Target, a glyoxalase from Micrococcaceae: MPSGEPYESAPAETEFGLGLHHVQLALPLGGEDACREFYVGVLGLTEVQKPLVLAARGGLWVRADNLEIHLGVEEDFRPQKKAHPGILVANIDALSHRLEAHGHALEWDANFPGMRRFYVWDNNGNRLEFLSPQARN

Starting binder, an 86-residue minibinder: MTKYERQKAALEKIGEALHQMVDEVRPMLGTLNRQLITGISPNLTEEEIKARIEFLREVMKGLDGLKTAVFKIYEAVKAEEKAAAQ

Computed backbone of the complex, before any changes:
Amino acid sequence: MPSGEPYESAPAETEFGLGLHHVQLALPLGGEDACREFYVGVLGLTEVQKPLVLAARGGLWVRADNLEIHLGVEEDFRPQKKAHPGILVANIDALSHRLEAHGHALEWDANFPGMRRFYVWDNNGNRLEFLSPQARN
Amino acid sequence: MTKYERQKAALEKIGEALHQMVDEVRPMLGTLNRQLITGISPNLTEEEIKARIEFLREVMKGLDGLKTAVFKIYEAVKAEEKAAAQ
Repeated sequence: MPSGEPYESAPAETEFGLGLHHVQLALPLGGEDACREFYVGVLGLTEVQKPLVLAARGGLWVRADNLEIHLGVEEDFRPQKKAHPGILVANIDALSHRLEAHGHALEWDANFPGMRRFYVWDNNGNRLEFLSPQARN
Repeated sequence: MTKYERQKAALEKIGEALHQMVDEVRPMLGTLNRQLITGISPNLTEEEIKARIEFLREVMKGLDGLKTAVFKIYEAVKAEEKAAAQ
């Protein structure tokens, strides 16, 4: 084994070829307009058409570029306290200012090395994490 | 098959093809967005990355618009089918 180079060269990809397709979140019955206000109105995601076979189920799908969130109606909805998606953001300062301008409180956190991040809650109480790499000089 | 069943089946096929096209474009946007966020791209400038993102966003807007149109036609067919069954 040659010395001076890491034995583990590039990390091997899994044999399965995994990729994230979407995140599923929940909302209460009748909570669709609250989701639209937050995800479409504030975050600027686009509401997209669900597959025809699923369209009658209520809820909504929203997308921006490769980020897709499915918001499904859950009868005994309670937002999760810990489980949440982490979402990469190119311009985290612009996003934070927009969220605050629309009355959303942010919880900034400095505990993730190399990252700037904050938590925010959607209009139904789902927690989201937004993060961006710290700038380097 | 009734004319309504044939129409619905065709719209379902069109809708599925549109979903598949969206699923082909989304990973390309994912790669470009990651390059933009990290600043790591072997062969593209930031300006080239942004331009490709904007082009693919226009493609997605068109595909999503077609998906919405298919849904609206499908709902109209369902309403006509229901009315005809009285």

Two binder helices lay across the site. At one end, the target offered L52 and A55 on a helix, beside a loop running from V48 to P51. The middle was polar, with target H21, R63, D65, N66 and E68. At the other end, target L88, V89, A90 and P133 formed a nonpolar patch.

All structures and binding outcomes here were predicted by computation, not measured in an assay. Each design was compared with the parent sequence, meaning the best one up to that point.

## Design 1: R26M/I40D

Binder R26 hydrogen-bonded to target H21 and N66 and formed a salt bridge with E68, but lay against the like-charged R63. Binder I40, in a loop, made no lasting contact. In comparison to the parent sequence, R26M/I40D showed no change in predicted affinity and was not kept. M26 only packed against target R63 and N66, so relief from repulsion may have offset the lost polar bonds.

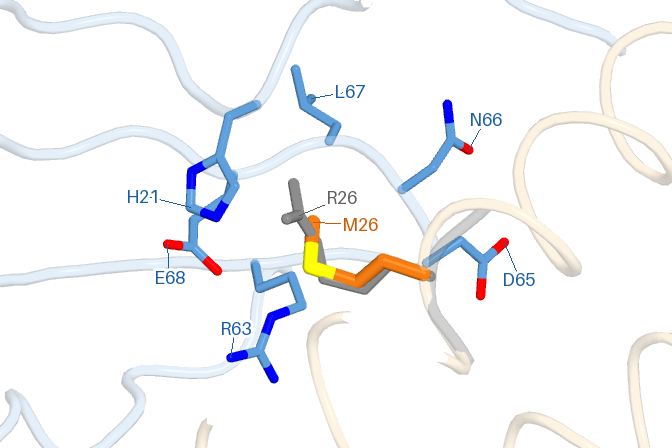
R26M near target H21, R63, N66 and E68, with the old side chain gray, the new one orange and target residues blue. These views use one predicted model apiece and draw its polar contacts as dashes; a bond that most other predictions lack is treated as absent in the text.

## Design 2: I37V/F71M

Binder I37 covered the target's nonpolar patch, while F71 rested on target Q49, L52 and A55. The pair was predicted to be highly detrimental to binding, and no reliable pose emerged. Trimming hydrophobic side chains at both ends may have left too little to anchor the helices.

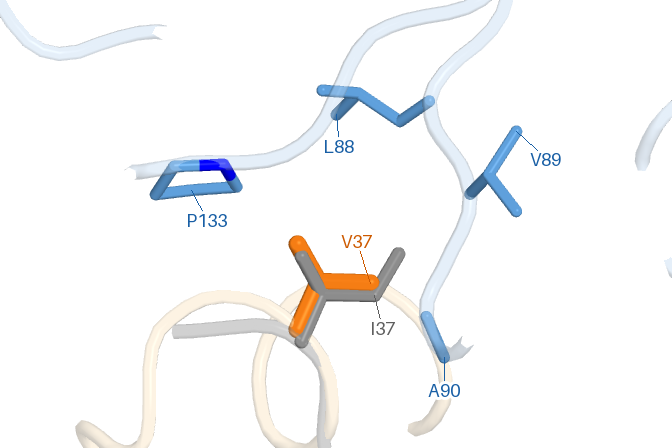
I37V beside target L88, V89, A90 and P133.

## Design 3: E24S/R26K

Binder E24 had no steady contact, and R26 sat among target H21, R63, N66 and E68. Predicted affinity went up, making this the parent sequence. K26 kept the salt bridge to target E68 and the hydrogen bond to the H21 backbone. Lysine's smaller charged group may fit more easily beside target R63, though S24 could have helped without touching the target.

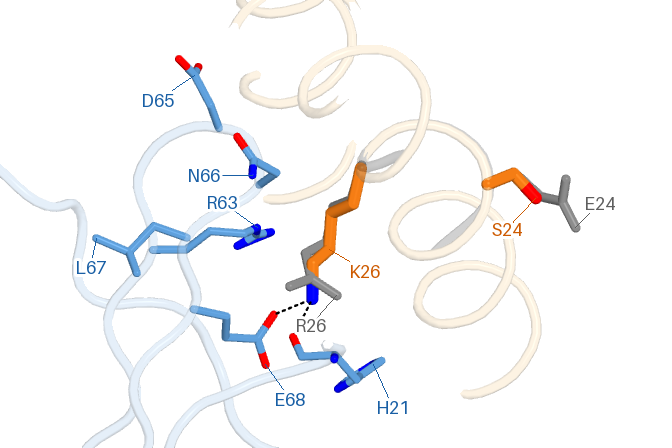
R26K and E24S, with target H21, R63, N66 and E68.

## Design 4: V22Y/L29V

Binder V22 grazed target R63, and L29 packed against target D65. The modelled result was a severe impairment, with no dependable pose. Tyrosine may have crowded the interface, or valine, which is shorter and less suited to helices, may have weakened the packing.

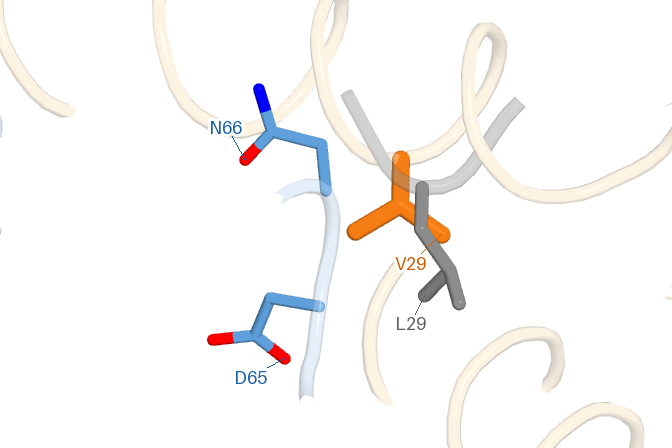
L29V near target D65 and N66.

## Design 5: L29D/I37M

Binder L29 leaned on target D65, and I37 on the nonpolar patch. Against the parent sequence, L29D/I37M showed a large loss of predicted affinity and could not be placed with confidence. Aspartate would probably repel target D65, and flexible methionine may fit the patch less snugly than isoleucine.

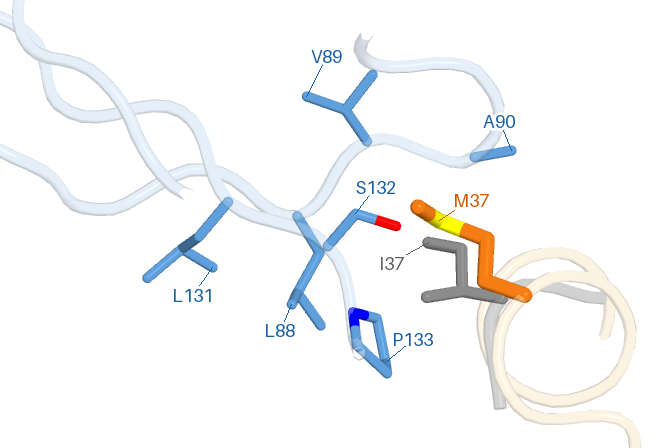
I37M, laid onto the earlier design's pose, with target L88, V89, A90 and P133.

## Design 6: L29R/K67Q

Binder L29 touched target D65, while K67 lay near the like-charged target R63. These mutations were predicted to harm binding greatly, again leaving the pose uncertain. Arginine could in principle pair with target D65, but three different replacements of L29 had now accompanied large losses. That suggested a need for leucine's shape, although none was tested alone.

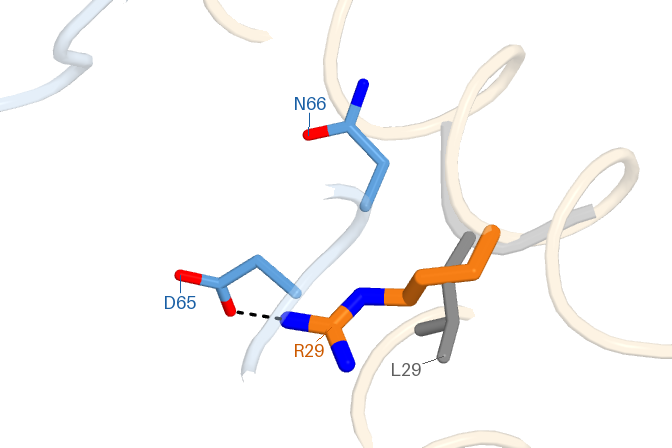
L29R near target D65 and N66.

## Design 7: E12L/K67A

Binder E12 only brushed target L52, and K67 still sat near target R63. Computed affinity rose, and both mutations joined the parent sequence. L12 packed against target L52, A67 lightly touched target Q49, and binder H19 gained contact with target P51. Covering a hydrophobic side chain and removing a repulsive charge were both plausible causes.

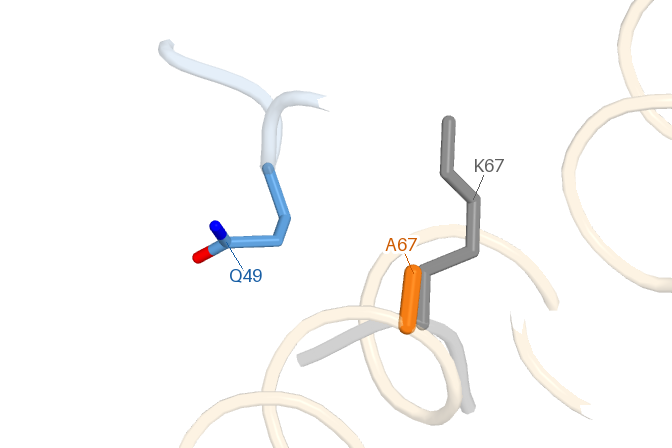
K67A beside target Q49.

## Design 8: G15D/Q35M/G62A

None of binder G15, Q35 and G62 made steady contact with the target. The trio was a predicted improvement and became the parent sequence. D15 packed against target P51 and L52 and hydrogen-bonded to the L52 backbone, plausibly because aspartate suits the exposed amides at the start of a helix. Binder H19 gained a hydrogen bond to the target Q49 backbone, while N33 lost one to target N66. M35 and A62 stayed off the interface but may have stabilized the binder's helices.

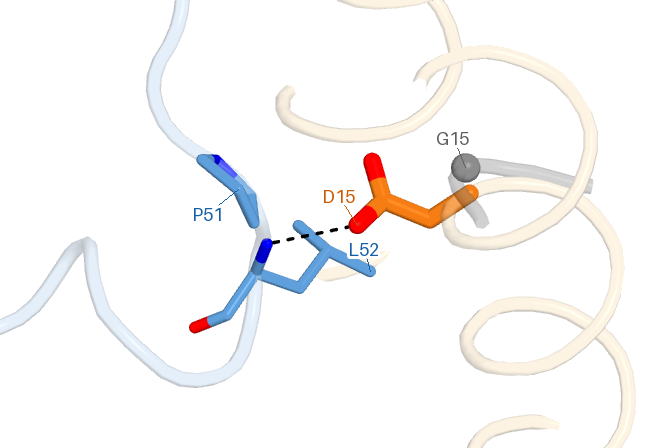
G15D beside target P51 and L52.

## Design 9: G30S/N33H/D64Y

Binder G30 skimmed target N66, N33 hydrogen-bonded to target D65, and D64 packed on target V48 and formed a salt bridge with R63. Compared with the parent sequence, this design lost much of its predicted affinity. H33 and Y64 still packed against the target but made neither polar bond, and binder K26 lost its hydrogen bond to target H21. Packing apparently could not replace these pairings.

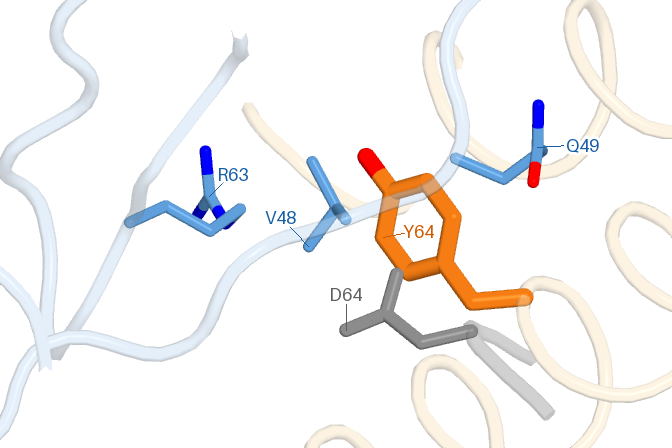
D64Y with target V48, Q49 and R63.

## Design 10: D15S/R34M/F71K

Binder D15 engaged target P51 and L52, R34 grazed target L88, and F71 covered target Q49, L52 and A55. The combination was predicted to be detrimental. S15 kept the backbone hydrogen bond but lost target P51, and K71 lost target A55. Thinner coverage around the target helix probably outweighed the new packing of M34 on target L88.

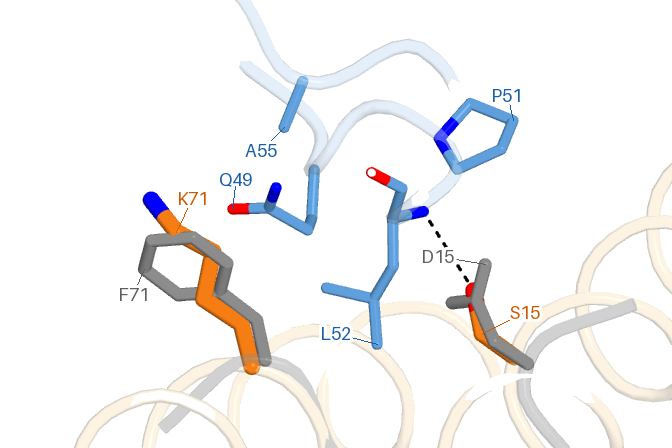
F71K and D15S with target Q49, P51, L52 and A55.

## Design 11: A67L/F71H

Binder A67 just reached target Q49, which F71 also touched along with L52 and A55. Predicted affinity stayed about level, so the parent sequence stood. L67 packed on target Q49, and H71 gave up target A55 but hydrogen-bonded to Q49 and the K50 backbone. A ring with polar atoms may have recovered through hydrogen bonds what it lost in packing.

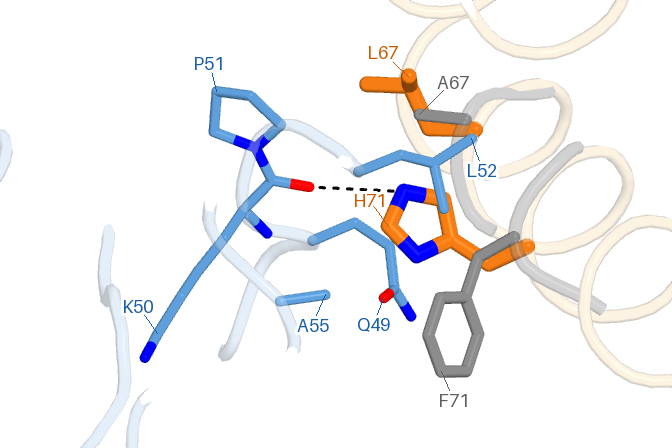
F71H and A67L with target Q49, K50, L52 and A55.

## Design 12: N33Q/F71E

Binder N33 hydrogen-bonded to target D65, and F71 lay over target Q49, L52 and A55. The prediction was an impairment. Q33 preserved its hydrogen bond, whereas E71 lost target A55 and formed none of histidine's bonds. A charge against the hydrophobic target L52 was therefore the likelier cause.

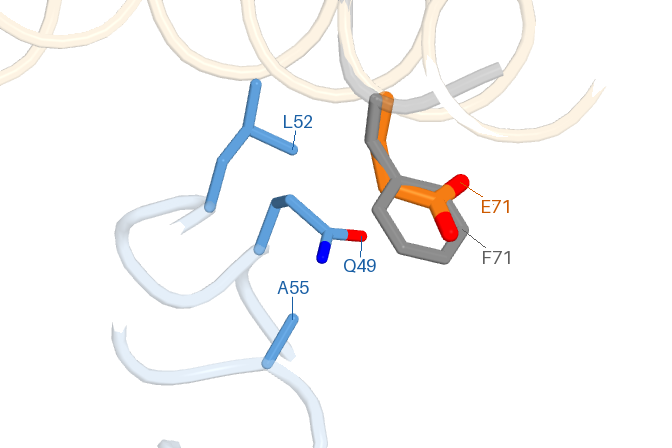
F71E with target Q49, L52 and A55.

## Design 13: L11F/R34G

Binder L11 and R34 made glancing contact with target L52 and L88, respectively. Relative to the parent sequence, predicted affinity was essentially unchanged, and the pair was not adopted. F11 remained marginal, and G34 no longer reached the target. Neither position seemed to contribute much.

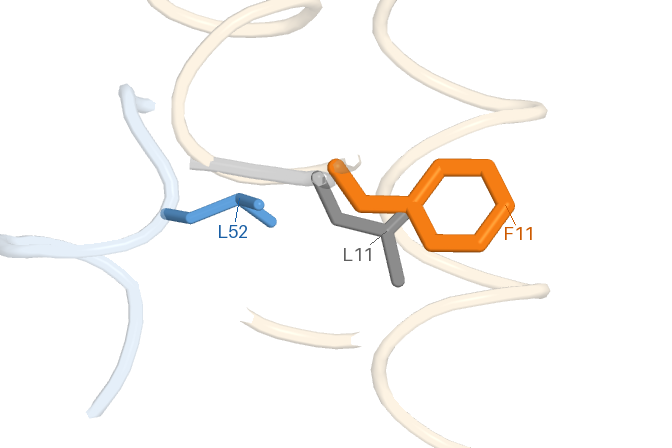
L11F near target L52.

## Design 14: F71M/Y74L

Binder F71 and Y74 both packed against target L52, with F71 also reaching Q49 and A55. Replacing both was predicted to weaken binding. M71 and L74 still touched target L52, but the A55 contact disappeared. Flat rings may cover this surface better than aliphatic side chains do.

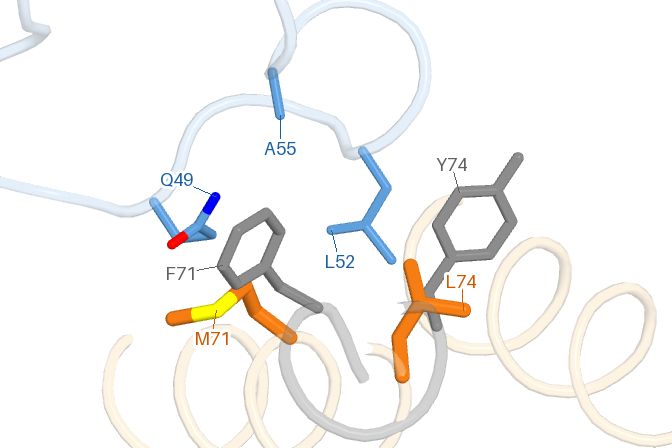
F71M and Y74L with target Q49, L52 and A55.

## Design 15: K26H/L29I/R57E

Binder K26 bonded to target H21 and E68, L29 packed on target D65, and R57 formed a salt bridge with that same aspartate. Computed affinity fell steeply. H26 lost both of lysine's bonds, and E57 set a negative charge beside target D65. I29 kept its packing, but binder N33 lost its hydrogen bond to target D65, and D64 its salt bridge to target R63. Disruption across the polar middle probably explained the size of the drop.

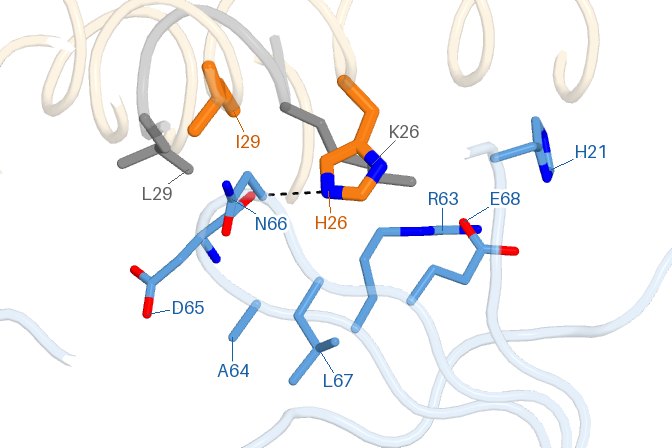
K26H and L29I with target H21, R63, D65 and E68.

## Design 16: D23L/Y74L

Binder D23 hydrogen-bonded to target H21, though it lay near the like-charged E68, and Y74 rested on target L52. The modelled effect was an impairment. L23 scarcely reached target H21, while L74 still packed on target L52. The missing hydrogen bond was a plausible cause, but Y74L had also appeared in the weaker design 14 and could have contributed.

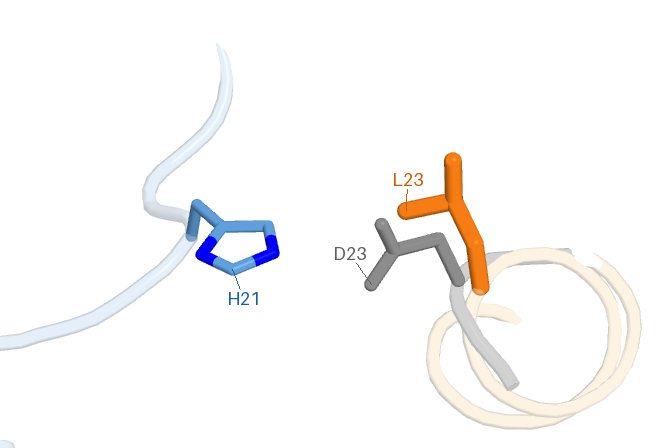
D23L beside target H21.

## Design 17: L12A/A67T/V70T

Binder L12 packed on target L52, while A67 and V70 lightly touched target Q49 and L52, respectively. This design showed about the same predicted affinity as the parent sequence and did not replace it. All three new side chains made only faint contact. Tolerance of A12 hinted that design 7 owed more to removing E12 or K67 than to leucine's packing.

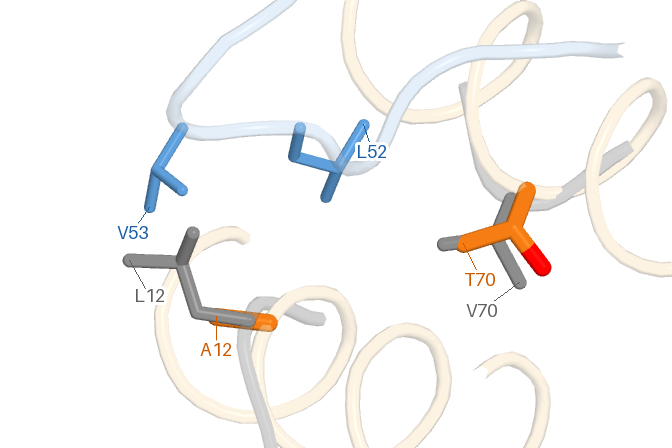
L12A and V70T near target L52 and V53.

## Design 18: D15E/I37V/D64V

Binder D15 held target P51 and L52, I37 covered the nonpolar patch, and D64 paired with target R63. The set was predicted to be strongly detrimental, and the binder shifted on the target. E15 kept aspartate's contacts, but V37 lost target L88 and V89, and V64 could not form the salt bridge. Those two mutations were the likelier causes, consistent with designs 2 and 9.

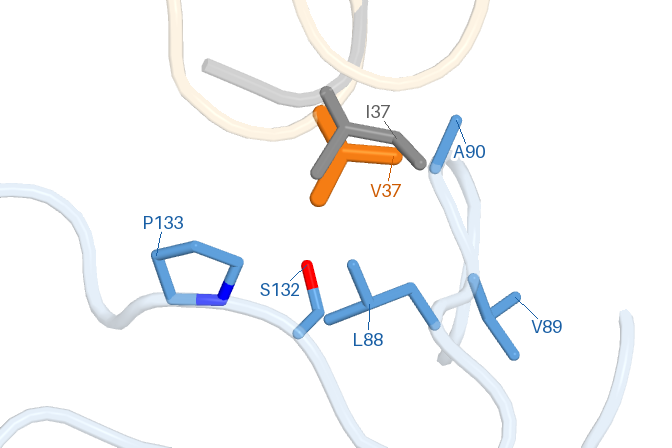
I37V with target L88, V89, A90 and P133.

## Design 19: L12M/K26H

Binder L12 packed on target L52, and K26 bonded to target H21 and E68. Predicted affinity went down. M12 added contact with target V53, while H26 traded lysine's bonds for hydrogen bonds to the backbone of target A64 and D65. As in design 15, binder D64 lost its salt bridge to target R63. Since methionine had been tolerated at position 26 in design 1, histidine may have disturbed its neighbours in addition to giving up the charge.

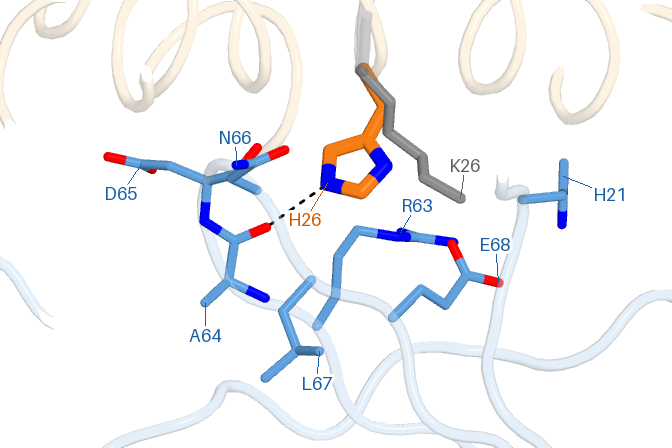
K26H with target H21, R63, A64, D65 and E68.

## What the target wanted

The best overall was design 8, carrying E12L/G15D/E24S/R26K/Q35M/G62A/K67A. It was predicted to bind far better than the starting binder, with a confidently modelled interface.

Final sequence: MTKYERQKAALLKIDEALHQMVDSVKPMLGTLNRMLITGISPNLTEEEIKARIEFLREVMKALDGLATAVFKIYEAVKAEEKAAAQ

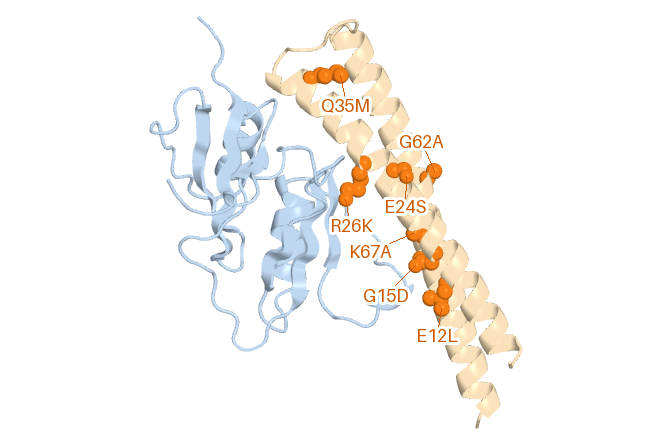
The final complex, with the target pale blue, the binder pale orange and side chains that differ from the start as orange spheres.

The predictions favored a polar middle held between two largely hydrophobic ends, although mutations always came in groups, so single-position preferences remained inferences. At one end, target L52 was best covered by rings at binder positions 71 and 74, with aspartate at 15 bonding to its backbone and H19 meeting the adjacent target loop. At the other end, the nonpolar patch favored isoleucine at binder position 37.

In the middle, the favored arrangement placed binder D23 by target H21, K26 between target H21 and E68, and D64 opposite target R63, against which binder M60 also packed. Target D65 was best surrounded by binder L29, a hydrogen-bonding amide at 33 and a positive charge at 57. Binder positions 11, 12, 34 and 70 appeared tolerant, as did 67 among the uncharged residues tried on the final sequence.

The predictions argued against replacing binder L29, I37 or D64, and against histidine at 26, leucine at 23 or 74, a charge at 71, lysine at 67 near target R63, or an acid facing target D65.